Minibinder variants against PTS lactose/cellobiose transporter subunit IIA

The target is PTS lactose/cellobiose transporter subunit IIA.

Target sequence: MTYEEISEKAMELIMCSGESKVHSMNAIKASKEYDFDTAKEEIKKANKAFSNAHEIQNELLTEETKTGKSLTNILMVHAQDHLSMALMLKDNAIEIIDVYKKIKELEEKI

Starting binder sequence: QSKFSPISELIAELVANIIAVQAKKGDPKSIKRQLKFLKYAAKQNGLTPKVAEKIIKRLKNGDKEALKEARDIIRYVQ

In silico complex, binder last:
């Protein structure tokens, strides 16, 4: 792959990771309003966008393994950071949803 | 926003330059991929996809102001 091809893949990773982050944040926002059905749907969308990003990473891993040539440049390193942040946010959004479920449960006992 | 690190600003400039180089080369497949990214960046800034289309067209012609405009919207999504 050329420098430009690697960089284009990095930009795809950034885009898919960003889409996942948006849906994770939407899930948190829905949870604050006790709208857990919307929160659940947003997590499903976050998982799909993250899966698309992970597929791109798997393609790159396969290409690198096949050719033995590094596909790493500074933009690709930056893109991997976005992928990691998207995963972390998604996992944390799931935990935050659970926290708001418990808050609603406690409020109903008052 | 003002919390952009010096590295984040350099990455935004790098991405804008890559898009500009590819737009001038004229490869339709590459332009479609670059436009998709730039439309995503425009959307995250509350802008229409037409903004991204105009930026790409101007970049094909070497418009330096379009390069600054591309960098400005990219900094928020990378």

All structures and binding changes described here are computed predictions, not experimental observations.

Step 1. Sort Phe37Ile, in binder helix 2, into one of three predicted bins: stronger binder, weaker binder, or no change. Result: Weaker binder, as predicted against the starting design, which remains the reference (the best design so far, on which each step builds). Phe37 rests against target Met11 and Ile14, whereas the Ile37 variant cannot be placed reliably on the target. Both side chains are hydrophobic, so the ring's reach or flat shape probably matters.

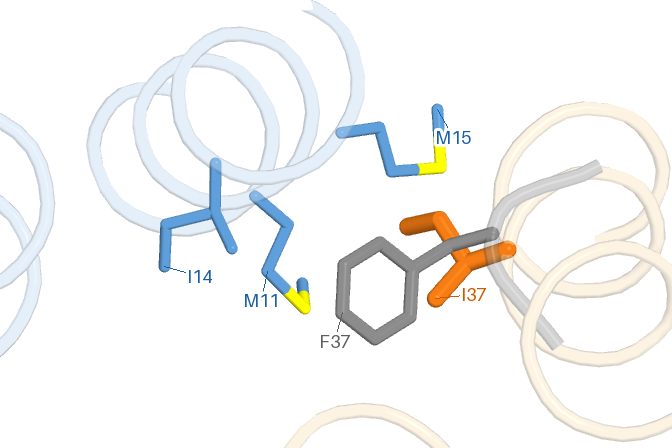
Phe37Ile near target Met11, Ile14 and Met15, with the old side chain gray, the new one orange and target residues blue. The close-ups each come from a single predicted structure, whose polar contacts are dashed; some don't hold up in repeat predictions, and the text doesn't count them.

Step 2. Does Ile18Trp, in binder helix 1, favour or disfavour binding? Result: It disfavours predicted binding. Ile18 grazes target Tyr3, Ser7, Met11 and Leu75, and with tryptophan no dependable complex emerges. The space among these residues may be too tight for a double ring.

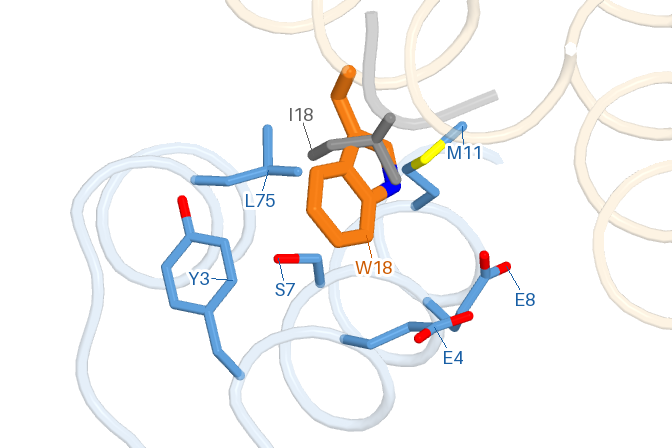
Ile18Trp with target Tyr3, Glu4, Ser7, Glu8, Met11 and Leu75.

Step 3. Is the Phe37Val variant predicted to bind less well than the reference? Result: Yes, weaker binding is predicted. Without the ring against target Met11 and Ile14, the binder's placement again becomes uncertain. Valine is smaller still than isoleucine, supporting the idea that a short, branched side chain cannot cover this patch.

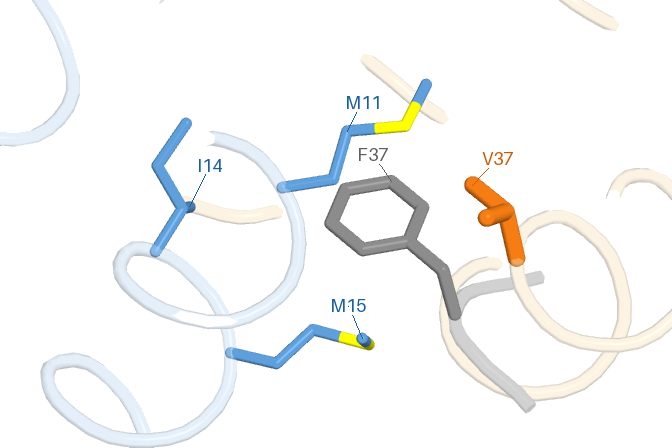
Phe37Val with target Met11, Ile14 and Met15.

Step 4. In which predicted bin does Gln34Arg, in binder helix 2, belong: stronger binder, weaker binder, or no change? Result: A weaker binder is predicted. Gln34 hydrogen-bonds to target Glu8. Arginine could in principle pair with that acid, but the variant has no trustworthy bound arrangement. A long, charged side chain may fit poorly here, particularly as binder Arg33 already forms a salt bridge to the same glutamate.

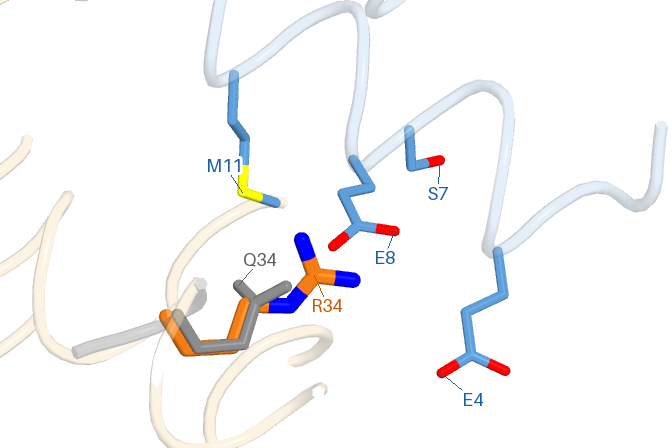
Gln34Arg with target Glu4, Ser7, Glu8 and Met11.

Step 5. Does Gln78Leu, at the binder's C-terminus, favour or disfavour binding? Result: It is predicted to do neither, and is not kept. Gln78 hydrogen-bonds to target His78. Leucine lies against target Ile14 while its backbone hydrogen-bonds to target His78 and His82, but binder Gln22 loses its hydrogen bond to target Glu8. The gains and the loss may cancel.

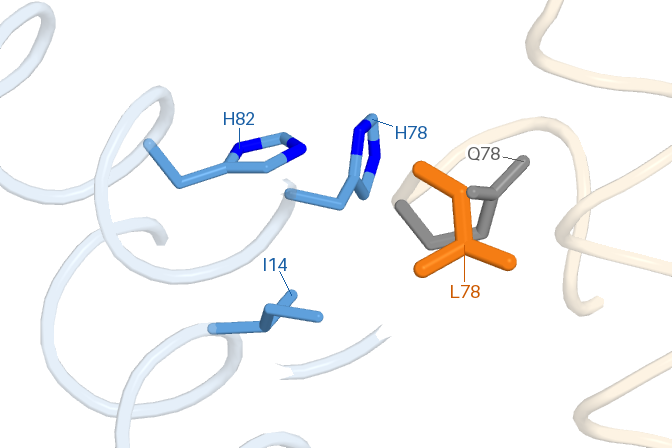
Gln78Leu with target Ile14, His78 and His82.

Step 6. Is Gln1Ser, at the binder's N-terminus, expected to weaken binding? Result: No, comparable binding is expected, and the reference stands. Neither polar side chain makes a lasting contact with the target, so this loop position probably contributes little.

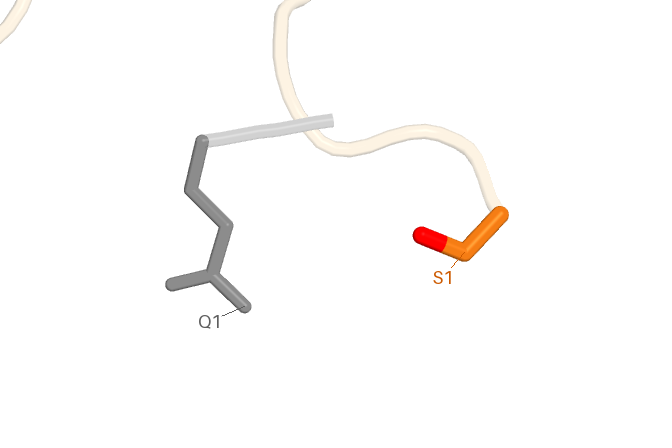
Gln1Ser, with the old binder laid onto the new pose and no target residue close enough to draw.

Step 7. Sort Tyr40Thr, in binder helix 2, by its predicted effect: stronger binder, weaker binder, or no change? Result: A weaker binder is predicted. Tyr40 covers target Met15 and Gly18, and with threonine the binding geometry is unresolved. Glycine leaves room on a helix surface for a broad ring, room that threonine is probably too short to fill.

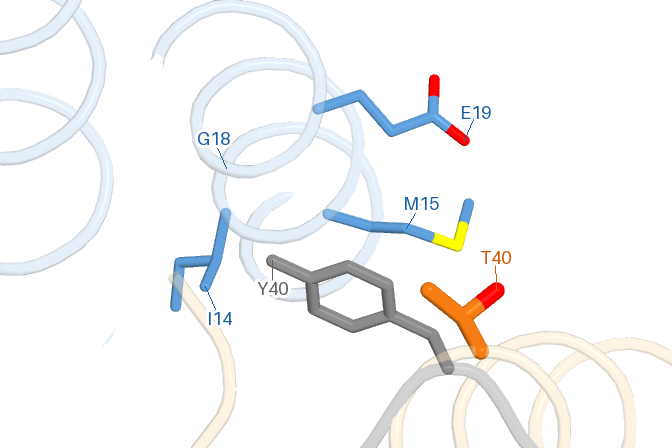
Tyr40Thr with target Ile14, Met15, Gly18 and Glu19.

Step 8. Comment on whether Gln34Leu, in binder helix 2, favours or disfavours binding. Result: It greatly favours predicted binding, and the variant becomes the reference. The hydrogen bond to target Glu8 gives way to packing against that same residue, and binder Ile18 now settles onto target Met11. Leucine plausibly suits the carbon stem of the glutamate, leaving its charged tip to polar neighbours on the binder. Set beside step 4, this suggests that a position near an acid can need nonpolar fit more than opposite charge.

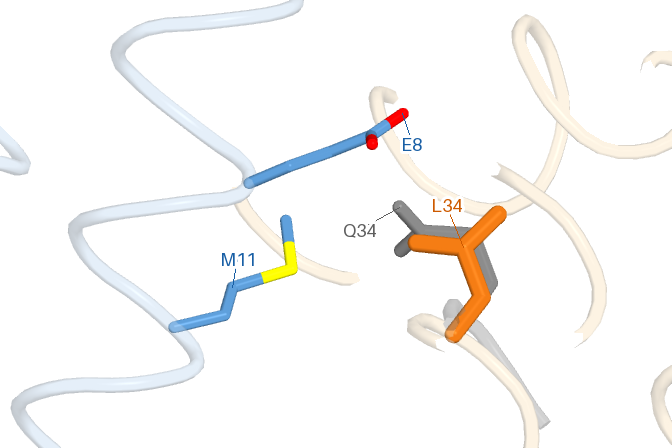
Gln34Leu with target Glu8 and Met11.

Step 9. Is weaker binding expected from Lys25Phe in binder helix 1 together with Leu34Phe and Lys36Phe in helix 2? Result: Yes, much weaker binding is expected. In the reference, Lys25 skims target Glu4, Leu34 meets target Glu8, and Lys36 lies along target Met15. The triple variant cannot be positioned with any certainty. The rings may crowd the interface, but no single mutation can be blamed.

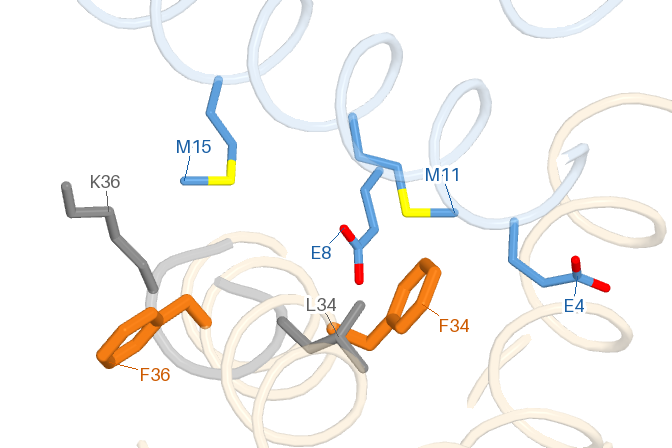
Leu34Phe and Lys36Phe with target Glu4, Glu8, Met11 and Met15.

Step 10. Which predicted bin fits Lys36Tyr, in binder helix 2: stronger binder, weaker binder, or no change? Result: A much weaker binder is predicted. Lysine and tyrosine both lean on target Met15, so the contacts do not explain the drop. Lysine's flexibility or charge may matter at this position.

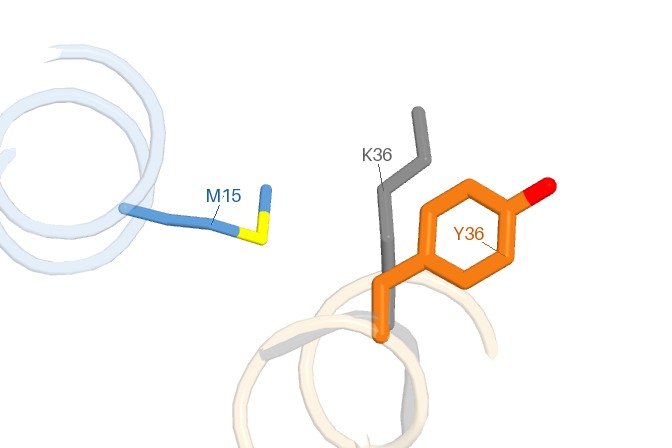
Lys36Tyr with target Met15.

Step 11. Does Leu34Ala, in binder helix 2, favour or disfavour binding? Result: It strongly disfavours modelled binding. Alanine gives up leucine's contact with target Glu8. Binder Ile18 also loses its packing against target Tyr3 and Ser7, as does binder Gln22 against target Glu4. New packing of binder Arg33 with target Glu8 and binder Phe37 with target Met15 does not compensate. Leucine's bulk appears to help seat both helices.

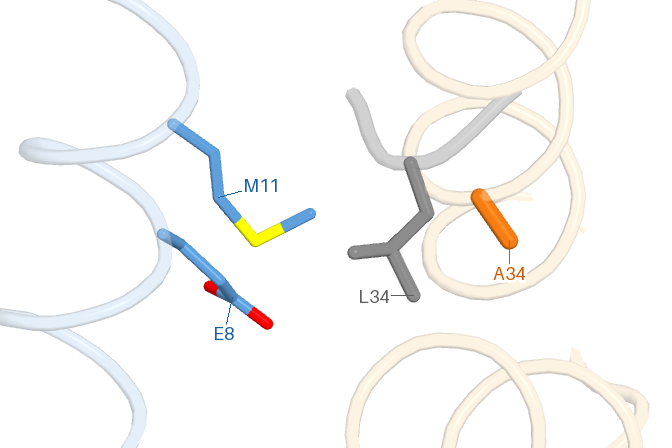
Leu34Ala with target Glu8 and Met11.

Step 12. Is Ile11Met, in binder helix 1, expected to weaken binding? Result: No, comparable binding is expected, and the mutation is not kept. Either side chain sits against target His78, so one nonpolar residue seems to stand in for the other. The backbone of binder Gln78 gains hydrogen bonds to target His78 and His82, without evident benefit.

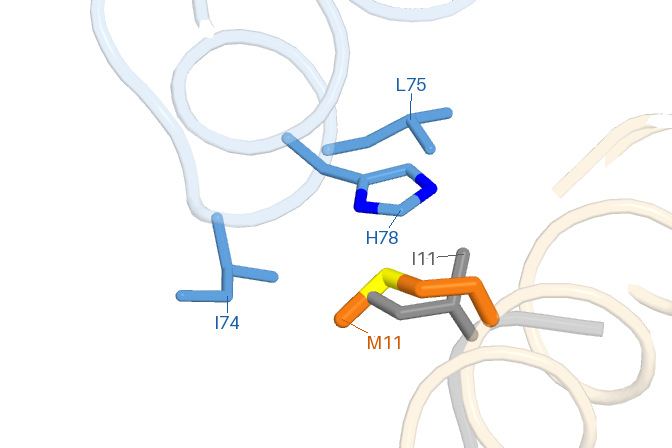
Ile11Met with target Ile74, Leu75 and His78.

Step 13. Sort Ile19Trp, in binder helix 1, by its computed effect: stronger binder, weaker binder, or no change? Result: A much weaker binder is predicted. Ile19 presses against target Met11, and the tryptophan variant finds no convincing fit. Binder Val15, Ile18 and Phe37 also surround that methionine, probably leaving little room for so large a ring.

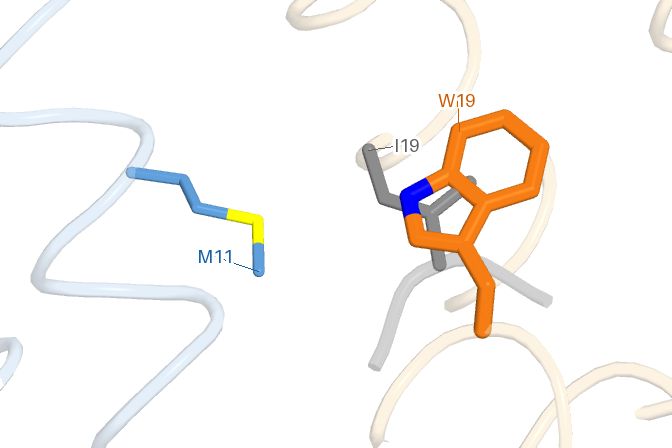
Ile19Trp with target Met11.

Step 14. Do Ile11His in binder helix 1, Ser30Asn in helix 2 and Gln78Leu at the C-terminus together favour or disfavour binding? Result: They strongly disfavour predicted binding. His11 reaches target Ile74 and Leu75 as well as His78, and Leu78 trades a hydrogen bond to target His78 for contact with target Ile14. However, Asn30 only brushes target Glu8, to which serine hydrogen-bonds, and binder Ile18 loses its hold on target Tyr3, Ser7 and Met11. Gln78Leu alone is neutral in step 5, which casts suspicion on the other two mutations without separating them.

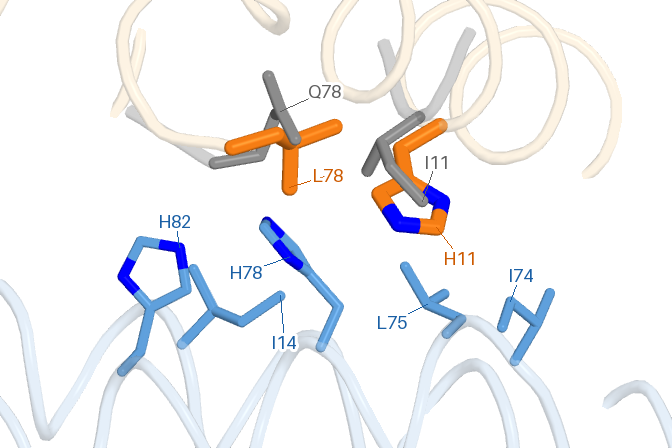
Gln78Leu and Ile11His with target Ile14, Ile74, Leu75, His78 and His82.

Step 15. Is the Val21Lys variant, altered in binder helix 1, expected to bind less well than the reference? Result: No; better binding is expected, and the variant becomes the reference. Valine makes no persistent contact with the target, while the longer lysine lies along target Glu4 and forms a salt bridge with it. Added reach and complementary charge probably account for the gain.

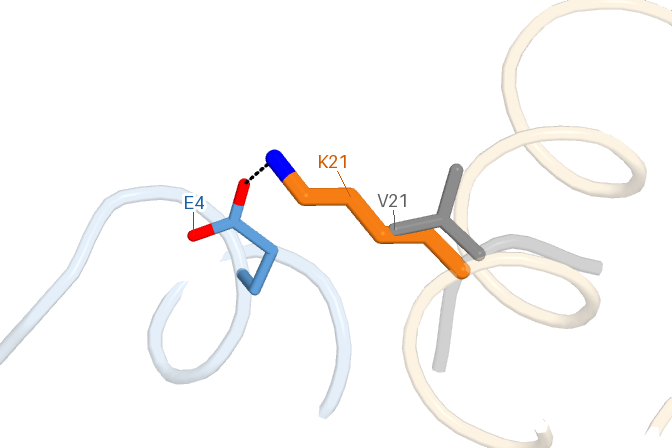
Val21Lys with target Glu4.

Step 16. Which predicted bin fits Ile7Gln and Ile11Phe in binder helix 1, combined with the terminal Gln78Met: stronger binder, weaker binder, or no change? Result: A stronger binder is predicted, and all three mutations enter the reference. Gln7 lightly touches target His78, where isoleucine has no regular partner. Phe11 extends the contact with target His78 to the hydrophobic Ile74 and Leu75. Met78 meets target Ile14, and glutamine's hydrogen bond gives way to backbone bonds with target His78 and His82. Broader nonpolar coverage may help, but no mutation is isolated, and His11 reaches the same three target residues in step 14.

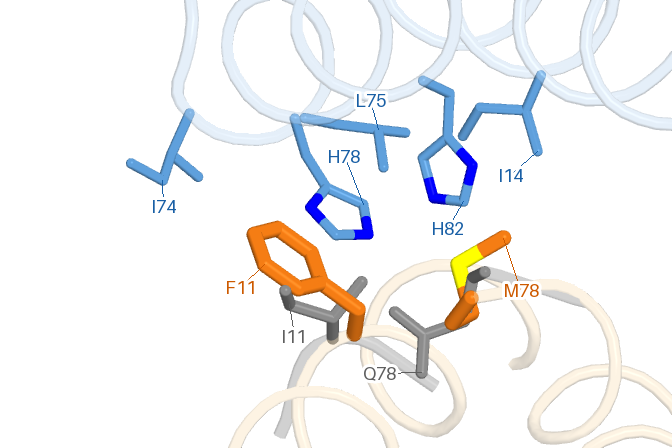
Gln78Met and Ile11Phe with target Ile14, Ile74, Leu75, His78 and His82.

Step 17. Comment on whether Lys43Arg, in binder helix 2, favours or disfavours binding. Result: It does neither in the prediction, so Lys43 stays. Lysine has no stable partner on the target, while arginine forms a salt bridge with target Glu19. The pair may be too exposed to water to add much.

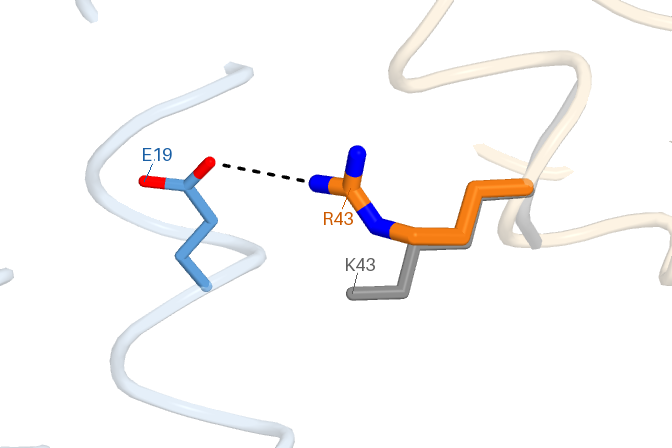
Lys43Arg with target Glu19.

Step 18. Is weaker binding expected from Leu14Met and Gln22Glu in binder helix 1 plus Lys36Trp in helix 2? Result: Yes, much weaker binding is expected. Binder Met14 sits against target Leu75, which leucine only grazes, and Trp36 contacts target Glu19 and Val22 instead of Met15. Gln22 touches target Glu4 and hydrogen-bonds to target Glu8, whereas Glu22 brings a negative charge beside the latter acid. Binder Ser30 and Arg33 also lose their bonds to target Glu8, and binder Ile18 leaves target Tyr3, although helix 2 gains packing at target Met15 and Val22. Repulsion is a plausible cause, but step 10 suggests that a ring at binder position 36 could be costly by itself.

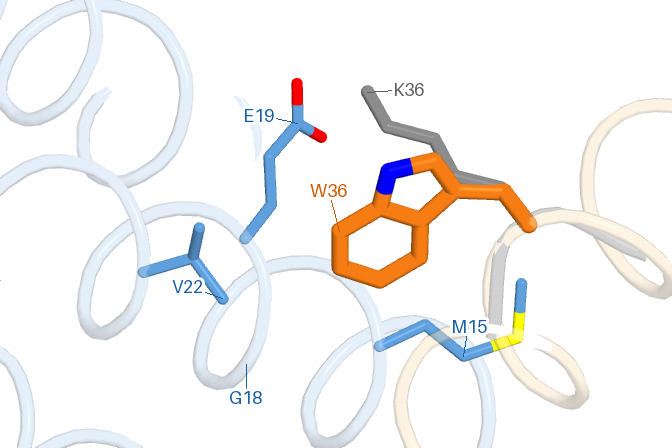
Lys36Trp with target Met15, Gly18, Glu19 and Val22, the old binder laid onto the new pose.

Step 19. Sort Tyr40Met, in binder helix 2, by its modelled effect: stronger binder, weaker binder, or no change? Result: A weaker binder is predicted, and the reference stands. Tyr40 spans target Met15, Gly18 and Glu19, while methionine retains only the first of these. As with threonine in step 7, the missing feature seems to be the breadth of the ring.

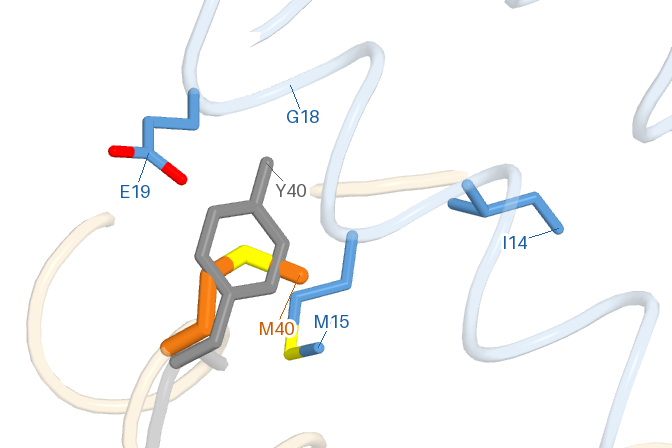
Tyr40Met with target Ile14, Met15, Gly18 and Glu19.

The best design in the series is the step 16 variant, carrying Ile7Gln, Ile11Phe, Val21Lys, Gln34Leu and Gln78Met. It is predicted to bind far better than the starting design, and its interface is modelled with confidence.

Final binder sequence: QSKFSPQSELFAELVANIIAKQAKKGDPKSIKRLLKFLKYAAKQNGLTPKVAEKIIKRLKNGDKEALKEARDIIRYVM

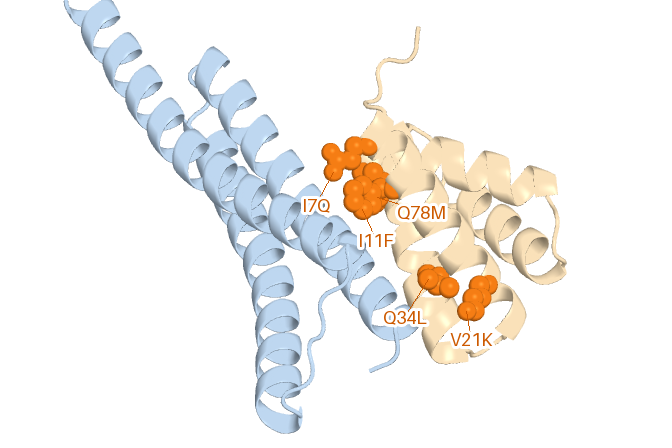
The final complex, with the target pale blue, the binder pale orange and side chains that differ from the start as orange spheres.

What does this target want from a binder? The predictions favour a closely fitted nonpolar centre, with binder Val15, Ile18, Ile19 and Phe37 around target Met11. They favour leucine at binder position 34, against target Glu8, which gives the largest gain from one mutation. Rings are preferred at binder positions 37 and 40, covering the target helix from Met11 to Glu19. Binder Phe11, over target Ile74, Leu75 and His78, and binder Met78, beside target Ile14, are supported only as a set with Gln7.

Around the target's acids, the predictions favour positive charges and hydrogen-bond donors: binder Lys21 for target Glu4, and binder Gln22, Ser30 and Arg33 for target Glu8. On the binder, they argue against tryptophan at 18 or 19, arginine or alanine at 34, smaller side chains at 37 or 40, and a ring in place of Lys36. Less certainly, they also argue against an acid at position 22, next to the target's own negative charge.